# Fitting a minibinder to a DUF3783 domain

How can a small helical protein grip a surface where greasy side chains lie among charged ones and an exposed strand? It has to cover the nonpolar patches while leaving partners for the polar groups it shuts away from water. Here the surface belongs to a DUF3783 domain-containing protein from Lachnospiraceae, and the binder is a 73-residue, three-helix design. All structures and binding outcomes below come from calculation, and none was measured.

Target sequence: MEQSKILLYNLKSAKGSKIEKLCKRLSIEVKHVVEEEYLNSIGNLAGTLEKKEDNQLNGRTEEAFQDEMFIMVNFTDSLLDQFLKEYRKTHIDSVSLRAIMTPNNQVWNSYELYHELCRERDAMKAFE

Starting binder: NEEAEAIEAAFRDYLETLGPITALRGPGAEEVIEAAANALASIFAEERGEEEPSEEVKEAFKRLFEEFARSLQ

Backbone model:
Amino acid sequence: MEQSKILLYNLKSAKGSKIEKLCKRLSIEVKHVVEEEYLNSIGNLAGTLEKKEDNQLNGRTEEAFQDEMFIMVNFTDSLLDQFLKEYRKTHIDSVSLRAIMTPNNQVWNSYELYHELCRERDAMKAFE
Amino acid sequence: NEEAEAIEAAFRDYLETLGPITALRGPGAEEVIEAAANALASIFAEERGEEEPSEEVKEAFKRLFEEFARSLQ
């Protein structure tokens, strides 16, 4: 049985604490990702992929983003349902950059995922 | 119709208050879309006092998510 996890970015705030309490109630492991880890693949941060290269050397030119972000790892459909219901019921302020880890994106680093999520966030404004 | 309009309004509210659930492009996106749509449909049903969403409600949320995902292209 794979452990469900959530990867938190820039959420050392009151909002982040509320998310952590929610995750504790649902037995979701919490990892706060630090800037030094941004070049590791999402799968490596989640514990699903082996660290195969020194990614930190390959991507040193980009500055760390400060936006709030989280990535849901190994969520079953039932857990996703519970997480979203509890998030709404407890009135935790939204985090605009949110992803589910997939086989496709688990090989990306945090910068690559961040840029994709920013695209999706900006497109949501136009969707309205 | 009246229910379709309520579902669309709820979808926009959920995206605003919960944030988008993303990774909607590429391999695996279909499964993410279905899981997210079903979760939102479940929230919609619960807030209306229903135990479970109908298949019609689930499909409506899935269609809205698919439209959003297509707008990302």

Substitutions are always in the binder. Each candidate is made from, and compared with, the template, the highest-ranking design up to that point.

## The loop's far end and the helical contacts

Q: Binder G28, in the loop after helix 1, has no lasting contact with the target. What does G28->D do?

A: Predicted affinity is about unchanged, and the starting design remains the template. D28 lies against target T102 and N104, hydrogen bonding to the former and to the latter's backbone. These bonds may only repay the cost of taking a carboxylate out of water.

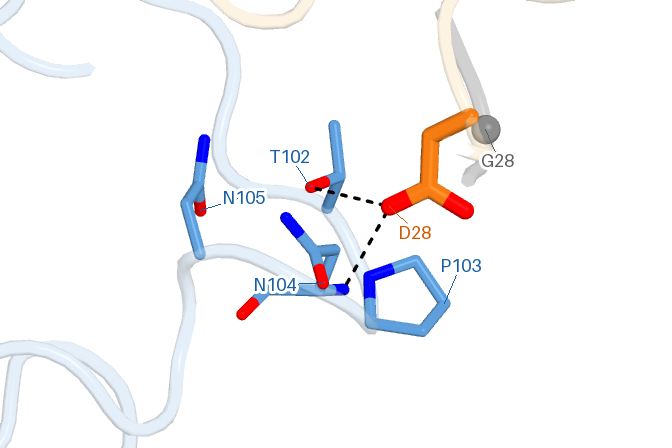
G28->D beside target T102, P103, N104 and N105, with the old residue gray, the new one orange and the target's residues blue. These views use one predicted model apiece and draw its polar contacts as dashes; the description keeps to bonds found in a majority of the models.

Q: Binder E47, in helix 2, forms a salt bridge with target R88. L72, in helix 3, rests on target E120 and hydrogen bonds to target R119 through its backbone. How does E47->P + L72->H fare?

A: The calculation strongly disfavors it, and the template stands. No reliable bound arrangement emerges, so there are no new contacts to read. Proline removes the charge and may disrupt helix 2, although the histidine could also contribute.

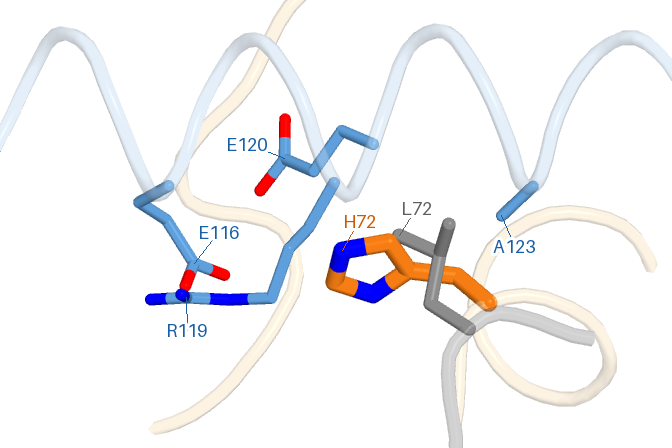
L72->H with target E116, R119, E120 and A123.

Q: Binder Y14, in helix 1, leans on target R88. E46, in helix 2, lies against target K85 and pairs with target K89. What follows from Y14->Q + E46->F?

A: Predicted affinity falls, so neither is kept. Q14 only grazes target R88, and F46 touches target K89 but cannot form a salt bridge. Losing either the aromatic cover or the complementary charge could explain the decline.

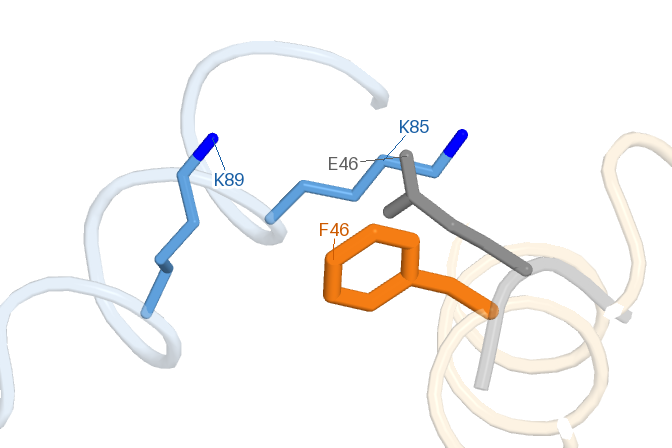
E46->F with target K85 and K89.

## Helix 1 and the start of the loop

Q: Binder R12, in helix 1, brushes target F127 and E128, while I21, in the loop, sits against target I100. What is the effect of R12->F + I21->S?

A: This candidate ranks higher and becomes the template. F12 settles against target F127 and E128, whereas S21 makes only light contact with target S96, R98, L117 and E120. The backbones of binder G19 and T22 gain hydrogen bonds to target R98 and E120, respectively. Added aromatic contact or a better-seated loop could be responsible.

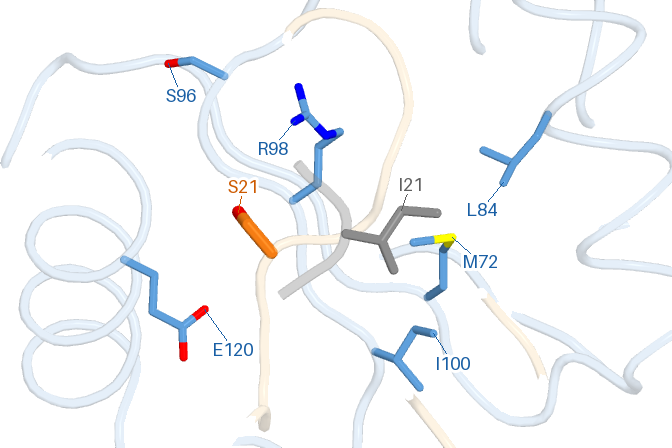
I21->S with target M72, L84, S96, R98, I100 and E120.

Q: Binder F12 now lies against target F127 and E128. What happens on reversing that substitution alone, F12->R?

A: The ranking hardly moves, and the template keeps F12. R12 touches target E128 and hydrogen bonds to its backbone, while binder S21 gains a bond to target E120. Since this candidate differs from the start only by I21->S, the serine probably supplied the previous gain.

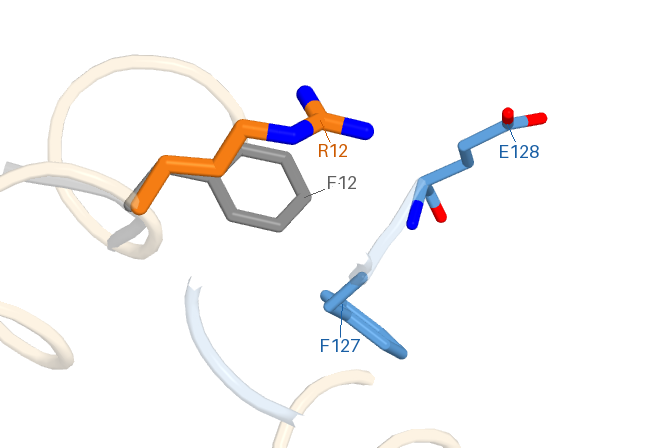
F12->R with target F127 and E128.

## Helices 2 and 3

Q: Binder I43, in helix 2, contacts target L84 and K85. F68, in helix 3, contacts target M124 and F127. How does the model judge I43->D + F68->Y?

A: The candidate is far less likely to bind, by the model, and is dropped. It has no dependable docked position. Both substitutions bring polar groups to largely nonpolar contacts. Burying aspartate beside a leucine looks especially costly, but the two effects cannot be separated.

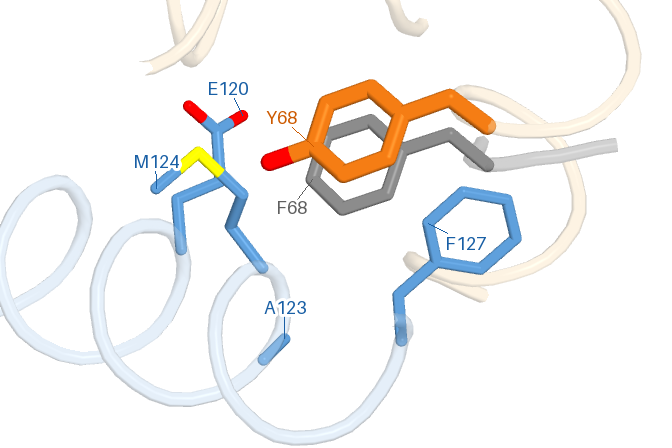
F68->Y with target E120, A123, M124 and F127.

Q: Binder V32, in helix 2, touches target I100, and S71, in helix 3, touches target F127. What comes of V32->A + S71->A?

A: It ranks lower, leaving the template as it was. Both alanines keep those partners. Elsewhere, binder P20 gains contact with target M72 and L84, R25 gains a backbone bond to target N104, and binder E16 leaves target M124. The contacts offer no clear explanation, though alanine may fill the space by target I100 less well than valine.

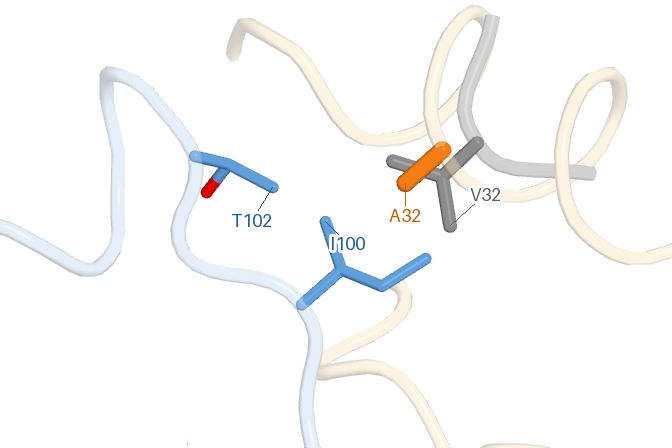
V32->A with target I100 and T102.

## The loop along the target strand, and its neighbors

Q: In the binder loop, T22 contacts target A99 and L117 and bonds through its backbone to target E120. A23 touches target T102. What does T22->W + A23->S do?

A: Predicted affinity rises, and both enter the template. W22 lies against target R98 and I100 and pairs backbone to backbone with them, retaining the bond to target E120. S23 hydrogen bonds to target N105 and, through its backbone, to target E120. Binder E16 and T17 also gain bonds to target S94 and R88, respectively. The large ring may seat the loop along the strand while serine secures the next position, but their shares are unknown.

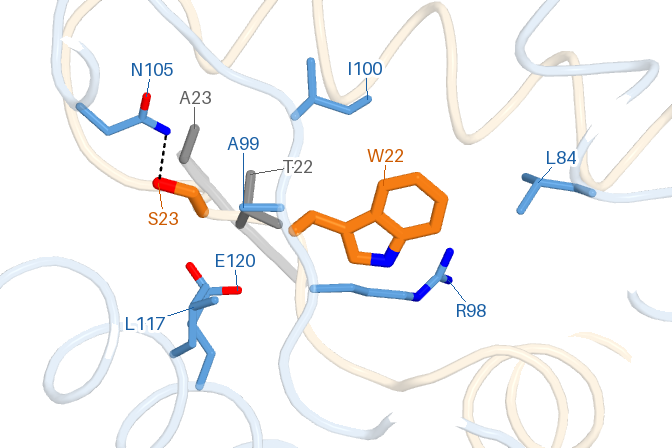
T22->W + A23->S with target L84, R98, A99, I100, N105, L117 and E120.

Q: Binder F12 contacts target M124, F127 and E128, while W22 pairs with the strand at target R98 and I100. What about F12->N + W22->L?

A: The calculation disfavors this pair, and the template is retained. N12 scarcely reaches target F127 and E128. L22 rests on target E120 without the strand pairing, and the new bonds from binder E16 and T17 disappear. Position 12 has already tolerated a polar residue, so losing tryptophan is the likelier cause.

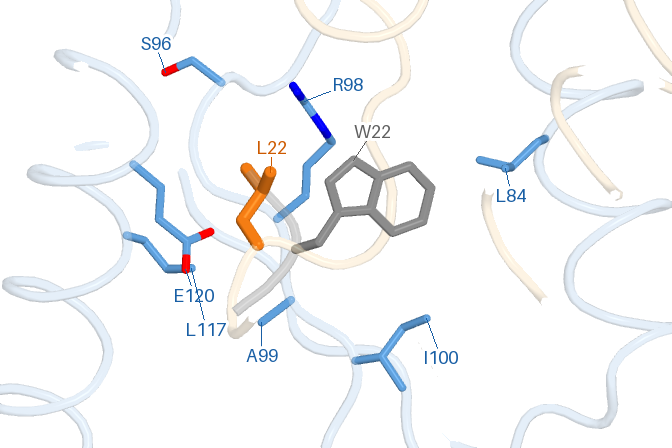
W22->L with target L84, S96, R98, A99, I100, L117 and E120.

Q: Binder L15, in helix 1, rests against target M124. How does L15->M compare?

A: By the model, it is more likely to bind, and M15 is carried forward. It keeps the same partner, while binder W22 gains contact with target L80. The flexible, unbranched methionine may fit target M124 more easily and let the loop settle deeper.

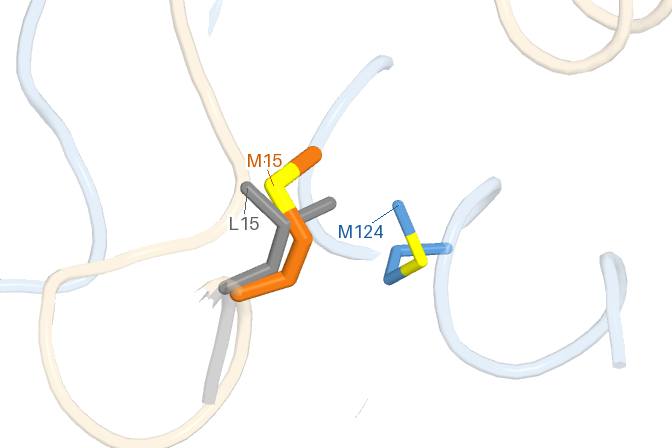
L15->M with target M124.

Q: Binder F12 still meets target M124, F127 and E128. W22 now contacts target L80, L84, R98 and I100, alongside its backbone bonds. What results from F12->R + W22->F?

A: Predicted affinity drops, and the template stays. R12 forms a salt bridge with target E128 and bonds to the backbone of target F127. F22 touches target M72 and I100 and keeps the bond to target E120, but loses the strand pairing. Binder G19 and S21 lose their bonds to target R98 and S96, respectively. Since F12->R was neutral in an earlier template, the smaller ring at 22 is the main suspect.

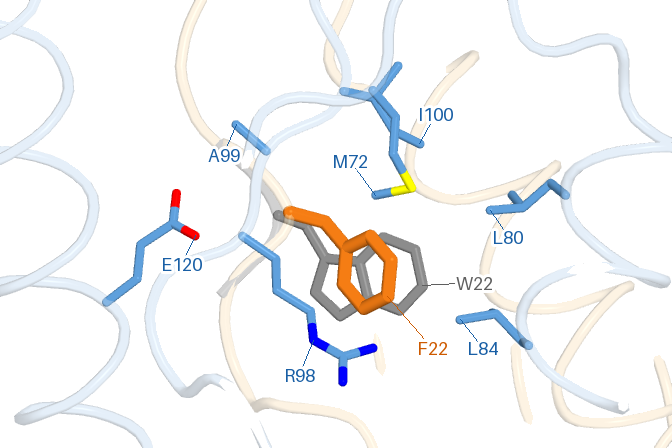
W22->F with target M72, L80, L84, R98, A99, I100 and E120.

Q: In the binder loop, P20 contacts target S96, R121 and M124, and P27 contacts target N104. Where does P20->G + P27->S rank?

A: It ranks about level with the template, which is kept. G20 and S27 make backbone-to-backbone bonds with target S96 and N104, respectively, while binder W22 loses target L80. Unlike proline, both have a backbone NH to offer, and the new bonds may offset lost packing and rigidity.

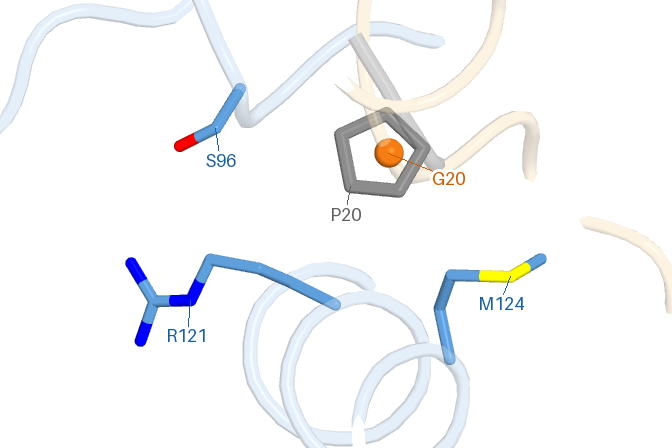
P20->G with target S96, R121 and M124.

## The flanks of the loop and the helix faces

Q: Binder S21 hydrogen bonds to the backbones of target S96 and R98 and touches target L117 and E120. E67, in helix 3, lies against target F127. What does S21->Y + E67->F bring?

A: The candidate ranks lower and is set aside. Y21 contacts target S96, E120, R121 and M124 and bonds backbone to backbone with target R98, while F67 keeps target F127. However, binder E16 and T17 lose their hydrogen bonds, and P20 leaves target S96. Tyrosine may crowd a spot suited to serine, consistent with the earlier gain on removing isoleucine, though F67 could share responsibility.

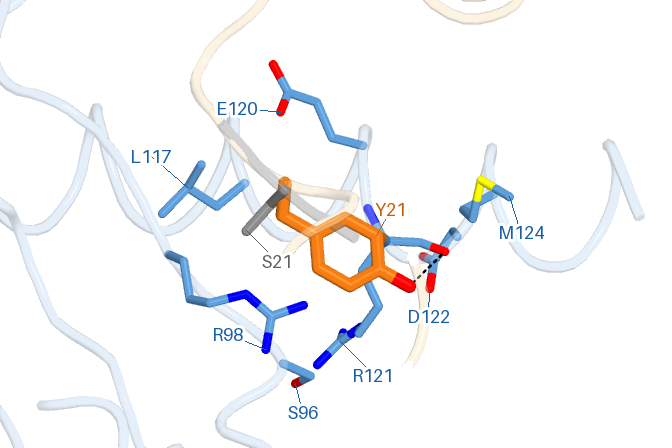
S21->Y with target S96, R98, L117, E120, R121, D122 and M124.

Q: Binder E67 touches target F127. What is the effect of E67->Q alone?

A: The calculation shows no clear preference, so E67 stays. Q67 makes the same contact, suggesting that the negative charge matters little here.

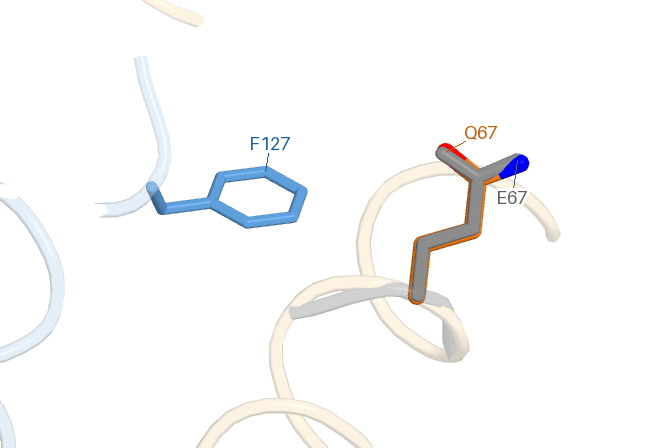
E67->Q with target F127.

Q: In the binder loop, L24 rests on target E120 and bonds to it through the backbone, while P27 touches target N104. How does L24->R + P27->F fare?

A: Predicted affinity falls sharply, and neither is adopted. R24 loses target E120 and only skims target N104, while F27 makes a backbone bond to target T102. Binder P20 shifts from target S96 to I100, and the bonds from binder E16 and T17 vanish. The loop appears displaced. Proline 27 was replaceable in an earlier pair, so the cause may be phenylalanine's bulk or the loss of leucine 24.

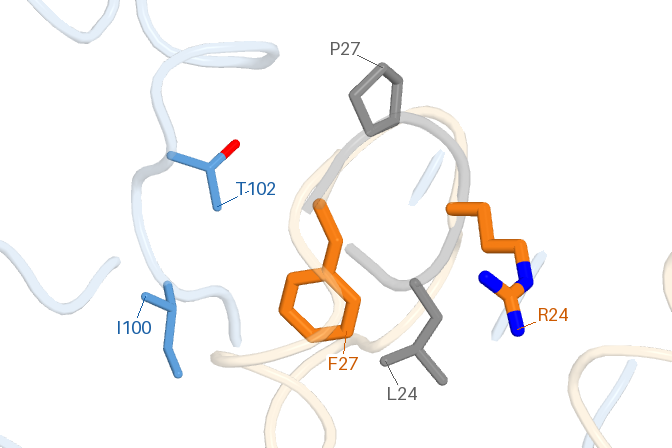
L24->R + P27->F with target I100 and T102, the old binder overlaid on the new pose.

Q: Binder L18, in helix 1, contacts target Y87 and R88 and bonds through its backbone to target R98. A39, in helix 2, touches target L80. What follows from L18->W + A39->L?

A: This candidate ranks far lower, and the template holds. W18 contacts target L84 and R88 but loses target Y87 and R98, while L39 spreads across target L80, D81 and L84. Binder D13 and Y14 lose target R88, and binder E16 ends up near the like-charged target E128. Two larger side chains converging on target L84 probably overfill the space.

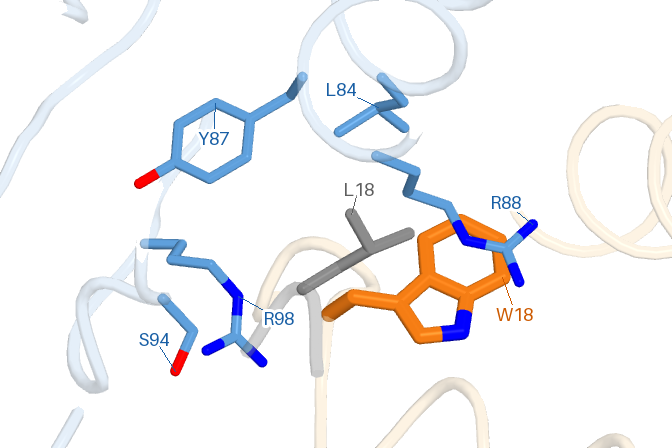
L18->W with target L84, Y87, R88, S94 and R98.

## What the target wants

The best design carries R12->F + L15->M + I21->S + T22->W + A23->S. It ranks far above the start, and its interface is predicted with confidence.

Final binder: NEEAEAIEAAFFDYMETLGPSWSLRGPGAEEVIEAAANALASIFAEERGEEEPSEEVKEAFKRLFEEFARSLQ

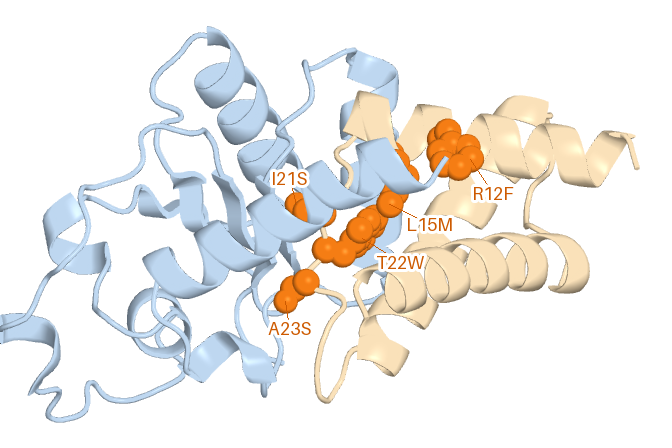
The final complex, with the target pale blue, the binder pale orange and the side chains that differ from the start as orange spheres.

The predictions favor a binder loop whose backbone pairs with the target strand at R98 and I100 and bonds to target E120. In that loop, they favor a small serine at 21 and tryptophan at 22, reaching target L80 and L84. Serine at 23, adopted with the tryptophan, bonds to target N105, and L24 lies against target E120.

Around the loop, the favored design covers target M124 and F127 with binder F11, F12, M15 and F68, with methionine preferred to leucine at 15. Binder L18, A39 and I43 meet the helix bearing target L80, L84 and Y87. Acidic binder D13, E46 and E47 pair with target R88 and K89, and Y14 covers target R88. Binder positions 12, 20, 27, 28 and 67 tolerate some change.

The predictions argue against bulk at binder 21, smaller side chains at 22, and enlarging 18 and 39 together. They also disfavor the candidates with proline at 47, aspartate at 43, alanine at 32, arginine at 24, or the loss of Y14 and E46, although each involves paired substitutions whose separate effects are unknown.